A phenylalanine on one of the target's helices stands at the middle of this binding site, with the side chains of a small helical binder gathered around it. The target is a DUF3888 domain-containing protein from Bacillaceae, and the sequence may be just one domain of it.

Target sequence: MLTKKLLLLFFGMSLIAGIDSAESKVSQAAVTAKPLEDLSIYFLTPYITKSVLNYYGEKSGSQWWKAKIINVKNLEQGSYYHFLVTVQVETFQGAHNPPYAKDVMTFHIKNDRITLIRYQHYKEKSSPSPRSQSRH

Starting binder, a 63-residue minibinder: MFSMEKLQKFLSEILERRKNGKRPPSKEEIEEIAKKYGLDGEPIDKVRKLVIPLLFYFFFKRS

Every structure and binding effect here is a model's prediction, and none is an experimental result.

That central residue is the target's Phe43, initially surrounded by the binder's Phe10, Arg48, Val51, Ile52 and Leu55. The binder's first helix lies along the target's Pro35, Leu36 and Leu39, while its third reaches a hydrophobic patch on the target's strands that includes Val72, Phe83 and Val85. Edits always refer to the binder. Each design is made from, and compared with, the best one so far, called the reference, which begins as the starting binder.

The first design combines R48E and F59L, and its predicted hold on the target is much tighter. In the binder's third helix, Arg48 hydrogen-bonds to the backbone of the target's Phe43 and touches Pro46, whereas Glu48 keeps only the packing against Phe43. Phe59 rests on the target's Leu36 and Glu37; the smaller leucine just grazes them, along with Ala33 and Ser40. The binder settles differently, trading some contacts for others, including a backbone hydrogen bond from its Pro25 to the target's Tyr42. Shorter side chains may allow a better overall seat, but neither edit can be credited alone. Both enter the reference.

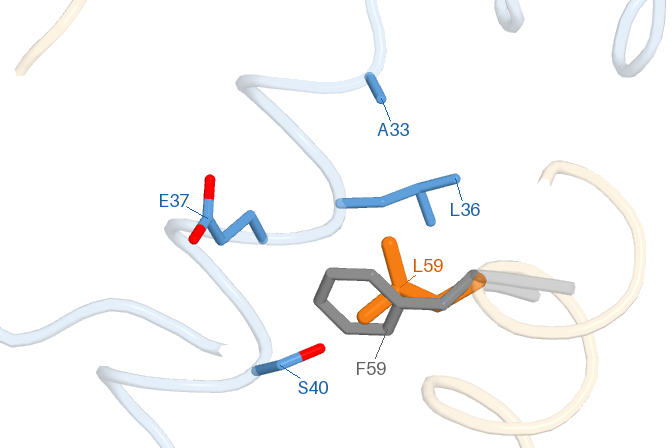
F59L near the target's Ala33, Leu36, Glu37 and Ser40, with the old binder laid onto the new pose, the old side chain gray, the new one orange and target residues blue. Only one of the repeated predictions is pictured each time, with dashes for its possible hydrogen bonds; some don't hold up in repeat predictions, and the text doesn't count them.

The edit L7I is predicted to be strongly unfavorable for binding. Neither side chain at this first-helix position makes lasting contact with the target, although the binder's Leu15 loses touch with the target's Pro35. Isoleucine branches close to the backbone and may disturb the binder's own packing, but the contacts do little to explain so large an effect.

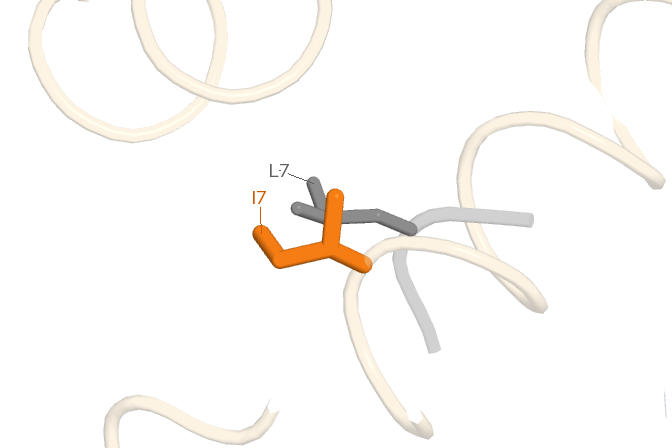
L7I, with no target residue close enough to be drawn.

With L59W, the binder is expected to bind much less tightly. Where leucine only brushes the surface, tryptophan presses against the target's Leu36, Glu37, Ile69 and Val72. The binder moves, and its Met4 and Tyr57 lose contacts around the target's Ser79, Tyr80 and Phe83. The large ring probably gains local contact at the expense of the fit elsewhere, so Leu59 stays.

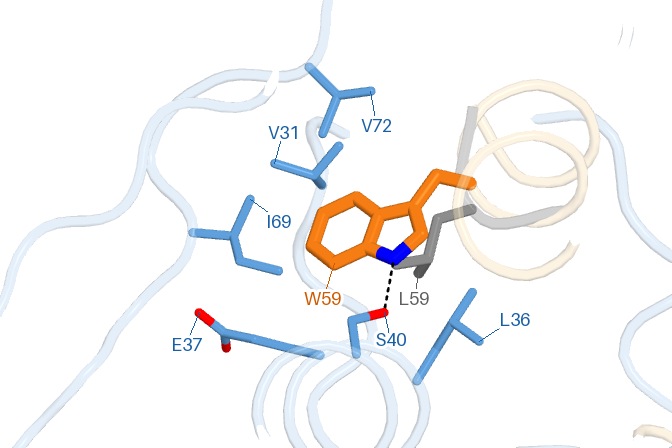
L59W among the target's Leu36, Glu37, Ile69 and Val72, with the old binder laid onto the new pose.

The next edit is E48F, and the modelled hold becomes far looser. Like the glutamate, the new phenylalanine lies against the target's Phe43. Pairing aromatic rings can be favorable, but here the binder is displaced: its Lys49 leaves the target's Ile114, and its Ile52 leaves Leu44. A rigid ring seems to fit this spot less well than the flexible glutamate.

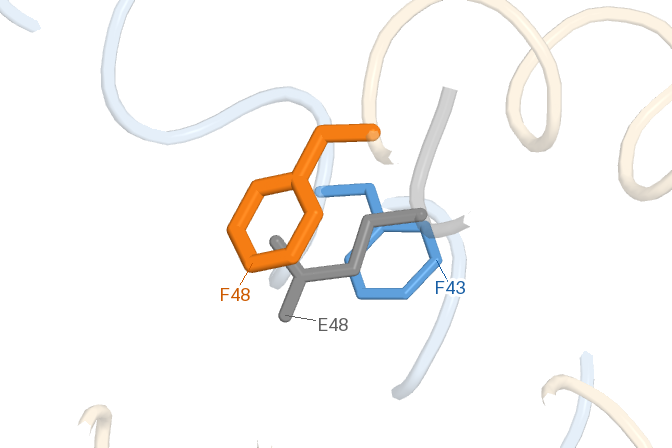
E48F beside the target's Phe43.

For K49W, the predicted effect on binding is very unfavorable. Lys49, in the third helix, lies along the target's Asp112 and Ile114, offering a slim hydrocarbon stem and a positive tip near an acidic residue. Tryptophan supplies bulk without the charge. This design has no reliable predicted placement on the target, so either difference could be responsible.

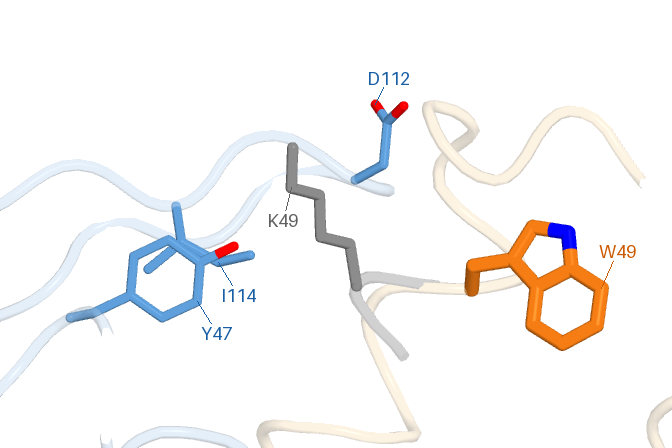
K49W near the target's Tyr47, Asp112 and Ile114, with the variant laid onto the earlier design's pose.

With R18N, the binder is expected to bind less tightly. Arg18, in the first helix, forms a salt bridge with the target's Asp38 in the starting design, though in the reference it only skims Asp38 and Leu39. The shorter, neutral asparagine keeps no regular contact, and the binder's Ile52 also loses the target's Leu44. A long, positive side chain near Asp38 may help even when it is loosely engaged.

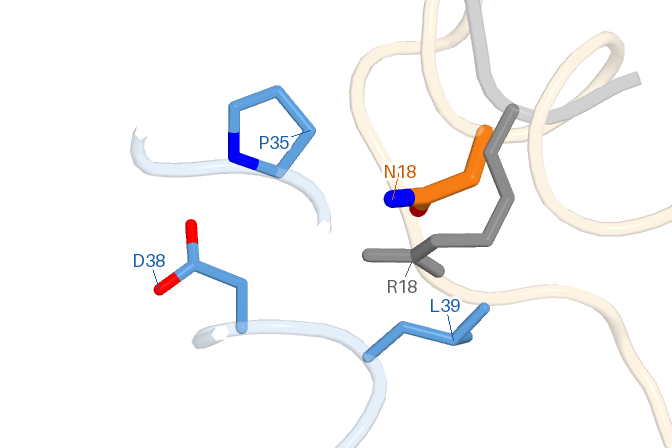
R18N near the target's Pro35, Asp38 and Leu39.

The edit I52L leaves the predicted hold about as it was. Ile52 sits among the target's Phe43, Leu44, Ile109 and Ile114, and leucine keeps all but Ile109. The binder's first helix gains contacts with the target's Ala22, Val26 and Ala29, while its Phe56 and Tyr57 give some up. This hydrophobic hollow appears to accept either shape, and the reference keeps isoleucine.

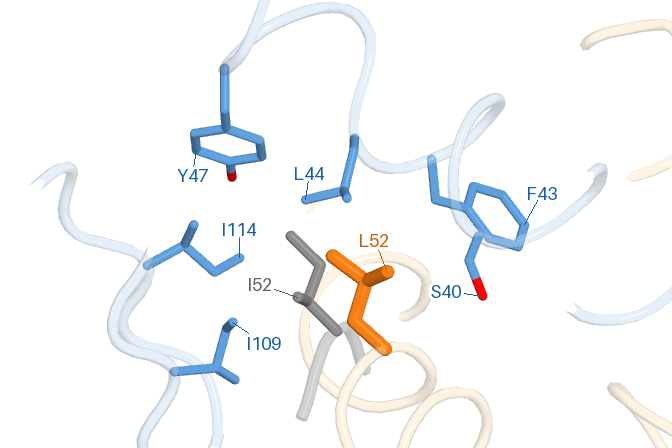
I52L among the target's Phe43, Leu44, Ile109 and Ile114.

F56Y comes out as highly unfavorable for predicted binding. The binder's Phe56 is tucked against the target's Ser40, Leu44, Ile69, Val72, Phe83, Val85 and Ile109, a mostly nonpolar pocket. With tyrosine, the model cannot place the binder with confidence. The added hydroxyl needs both room and a hydrogen-bond partner, and the pocket plausibly lacks one or both.

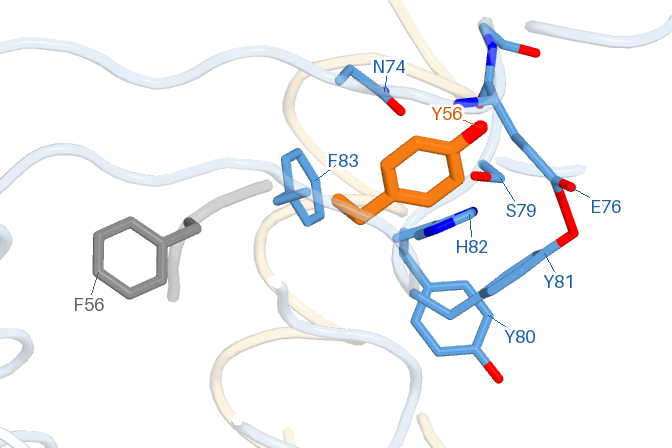
F56Y near the target's Asn74, Tyr80, Tyr81 and Phe83, with the variant laid onto the earlier design's pose.

With P24Y, the binder is expected to bind more tightly. Pro24, in the loop after the binder's first helix, touches the target's Tyr42, and tyrosine extends that contact to Asp38. As the binder adjusts its position, its neighboring Arg23 forms a salt bridge with Asp38, though it also approaches the target's like-charged Lys34. A broad ring with a polar tip seems to suit this partly aromatic, partly acidic surface. Tyr24 joins the reference.

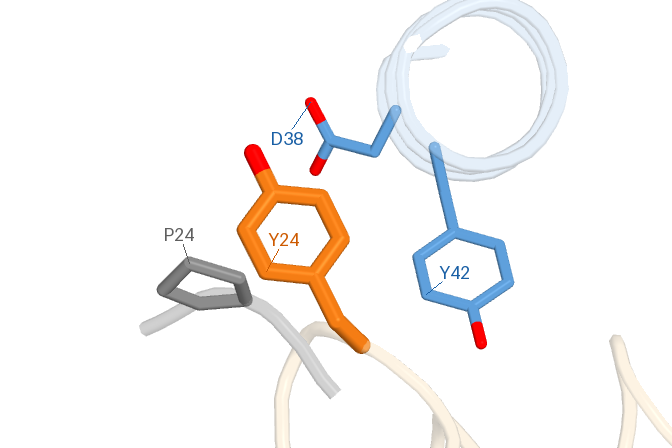
P24Y beside the target's Asp38 and Tyr42.

Q8M and Y57S are made together, and the computed hold is much looser. Gln8, in the binder's first helix, has only a glancing contact with the target's Met13, which methionine does not maintain. Tyr57, in the third helix, nestles against the target's Phe10, Ser79, Tyr80 and Phe83, whereas serine scarcely reaches Tyr80 and Phe83. Losing that aromatic packing is a plausible cause, but the two edits are not tested separately.

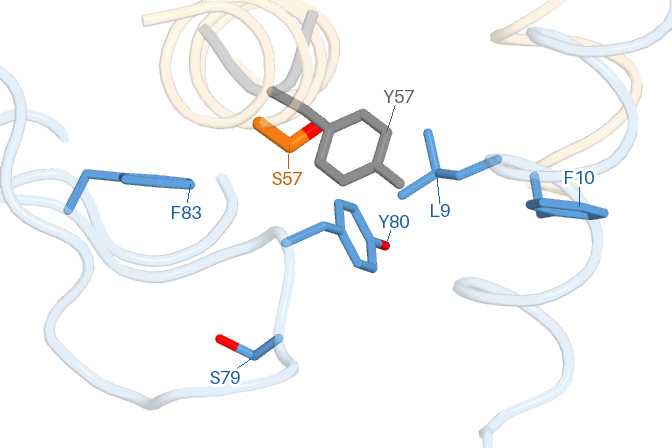
Y57S near the target's Phe10, Ser79, Tyr80 and Phe83.

The effect of K46N on binding is predicted to be sharply unfavorable. The binder's Lys46, in the third helix, makes only light contact with the target's Asp112, yet with asparagine no dependable binding arrangement emerges. The positive charge may matter near that aspartate, or asparagine may weaken the helix. So faint a contact cannot settle the question.

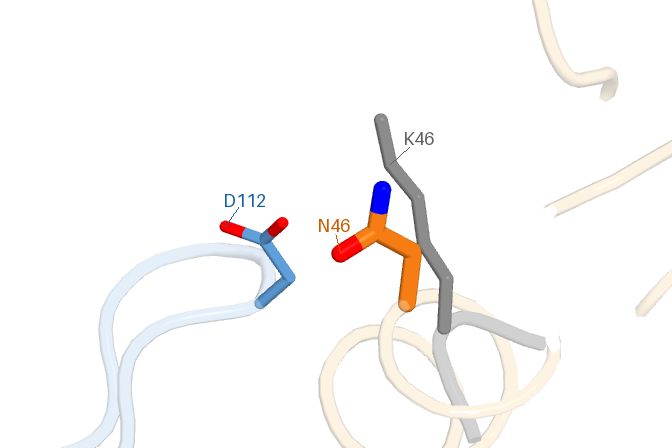
K46N near the target's Asp112, with the variant laid onto the earlier design's pose.

With L59M, the binder is expected to bind far less tightly. In the current reference, Leu59 sits against the target's Leu36 and Glu37. Methionine keeps these and reaches Ile69, but the binder changes position and its Arg62 loses the target's Thr32. As with tryptophan, a longer side chain adds contact without improving the prediction, which suggests that leucine's compact shape matters.

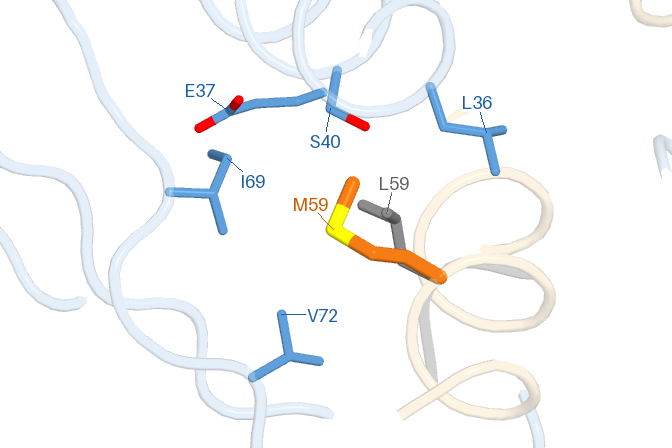
L59M among the target's Leu36, Glu37 and Ile69, with the old binder laid onto the new pose.

Another design pairs I30A with L55K, and its predicted hold is much weaker. Ile30, in the binder's second helix, and Leu55, in its third, both lean on the target's Phe43, and Leu55 also meets Leu39. The edited binder has no trustworthy modelled position. Alanine removes hydrophobic bulk and lysine brings charge into a nonpolar contact, so either or both could do the damage.

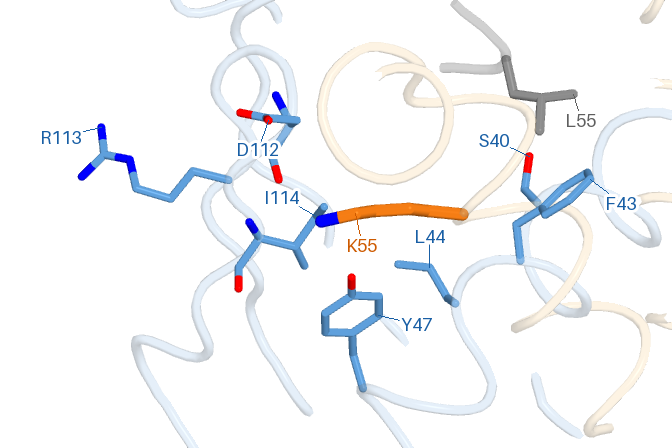
L55K near the target's Ser40, Phe43 and Leu44, with the variant laid onto the earlier design's pose.

L15P is computed to be very unfavorable for binding. The binder's Leu15 fits against the target's Pro35, Leu36 and Leu39, and with proline the model finds no convincing complex. Proline has less reach and cannot donate the backbone hydrogen bond a helix needs, so it probably compromises both this contact and the first helix itself.

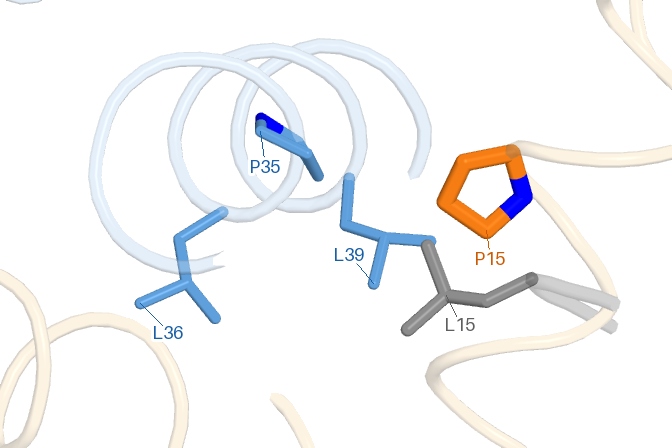
L15P beside the target's Pro35, Leu36 and Leu39.

With K61W, the binder is expected to hold on much less tightly. Near the end of its third helix, neither lysine nor tryptophan contacts the target consistently, yet the binder sits differently after the edit. The contacts leave this result unexplained, and Lys61 stays.

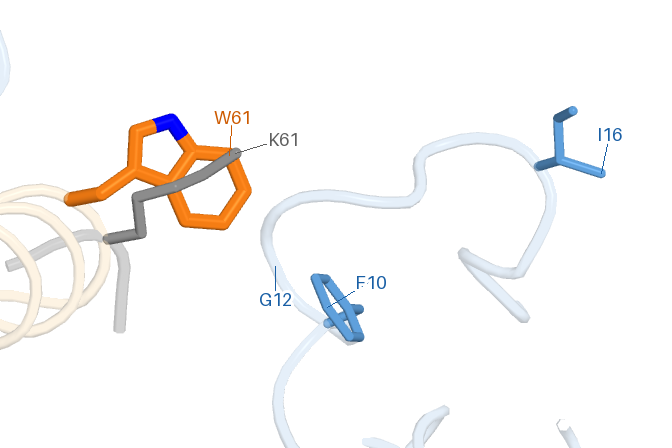
K61W near the target's Phe10, Gly12 and Ile16.

The edit F56L tightens the predicted hold. Leucine keeps the target's Val72, Phe83 and Val85 but gives up the rest of phenylalanine's pocket, and the binder's Ile52 and Phe60 also shed contacts with the strands. Meanwhile the first helix gains: its Gln8 meets the target's Ala22, its Leu15 meets Ala30, and its Lys19 hydrogen-bonds to the backbone of Gln28. Taken with F56Y, this suggests a pocket that wants a nonpolar occupant, with a smaller one letting the rest of the binder fit better. Leu56 is carried into the reference.

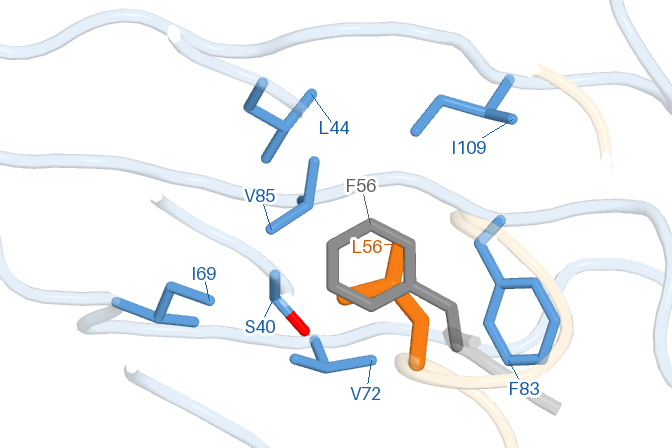
F56L in the pocket formed by the target's Ser40, Leu44, Ile69, Val72, Phe83, Val85 and Ile109.

L50F is predicted to be roughly neutral for binding. Both side chains at this third-helix position rest against the target's Asn111 and Asp112. That polar loop presumably has little more to offer a larger hydrophobic group, and Leu50 is retained.

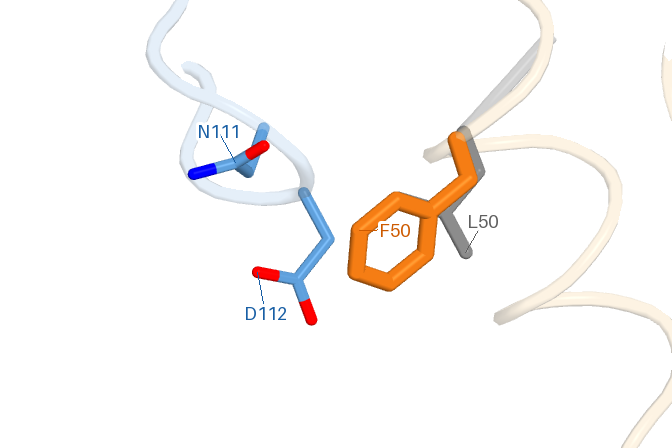
L50F beside the target's Asn111 and Asp112.

With E16Y and F60L together, the binder is expected to bind about as tightly as before. At position 16, in the first helix, either side chain merely brushes the target's Ala29. Leu60 keeps Phe60's contact with the target's Val72 but misses Asn74. Elsewhere, the binder's Leu55 gains the target's Ser40, and its Arg62 gains Ala33 while losing a hydrogen bond to the backbone of Val31. Both edited positions may be tolerant, or their effects may cancel. Neither edit is kept.

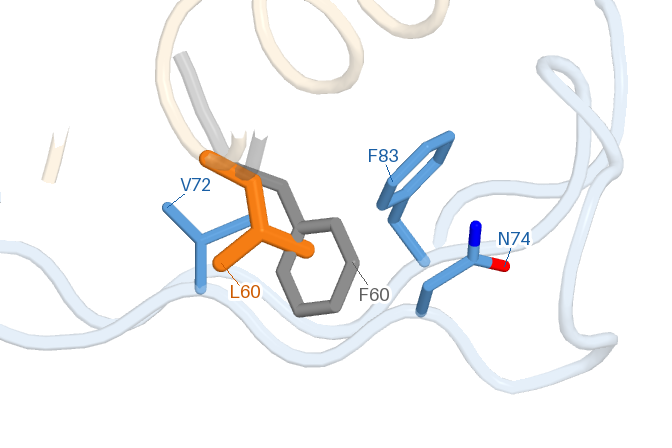
F60L near the target's Val72, Asn74 and Phe83.

The best design overall carries P24Y, R48E, F56L and F59L. It is predicted to bind far better than the starting binder, with a confidently modelled interface.

Final sequence: MFSMEKLQKFLSEILERRKNGKRYPSKEEIEEIAKKYGLDGEPIDKVEKLVIPLLLYFLFKRS

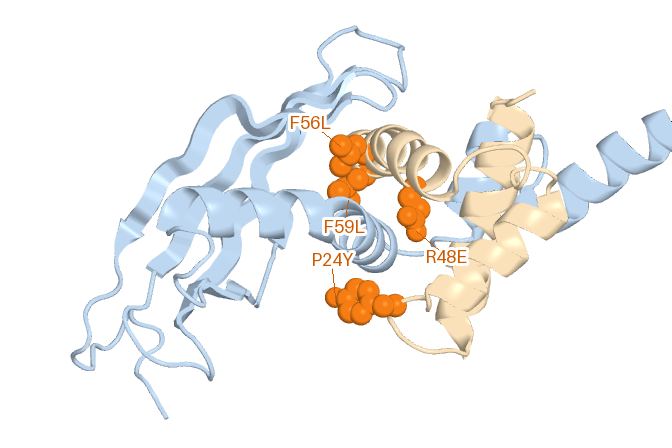
The whole final complex, with the target pale blue, the binder pale orange and the side chains that differ from the start shown as orange spheres.

For this target, the predictions favor a hydrophobic center built from moderately sized side chains. The binder's Ile30, Val51, Ile52 and Leu55 cover the target's Phe43, and leucine serves about as well as isoleucine at 52. Leu15 anchors the first helix against the target's Pro35, Leu36 and Leu39. Leucine is also the preferred residue among those tried at 56, facing the target's Val72, Phe83 and Val85, and at 59, facing Leu36 and Glu37.

Around that center, the predictions favor tyrosine at binder position 24, against the target's Asp38 and Tyr42, with Arg18 and Arg23 nearby. They favor keeping Lys46 and Lys49 near the target's Asp112, and glutamate over phenylalanine at 48. Tyr57, against the target's Tyr80 and Phe83, also looks worth keeping, although the evidence for it, as for Ile30 and Leu55, comes from paired edits.

The changes to avoid, by these predictions, are tyrosine at 56, large rings at 48 and 49, tryptophan or methionine at 59, proline at 15 and probably charge at 55. Even Leu7 and Lys61, which have no lasting contact with the target, prove sensitive to the edits tried. Throughout, the predictions favor side chains that let the whole binder sit well, even when a larger one would touch more of the target.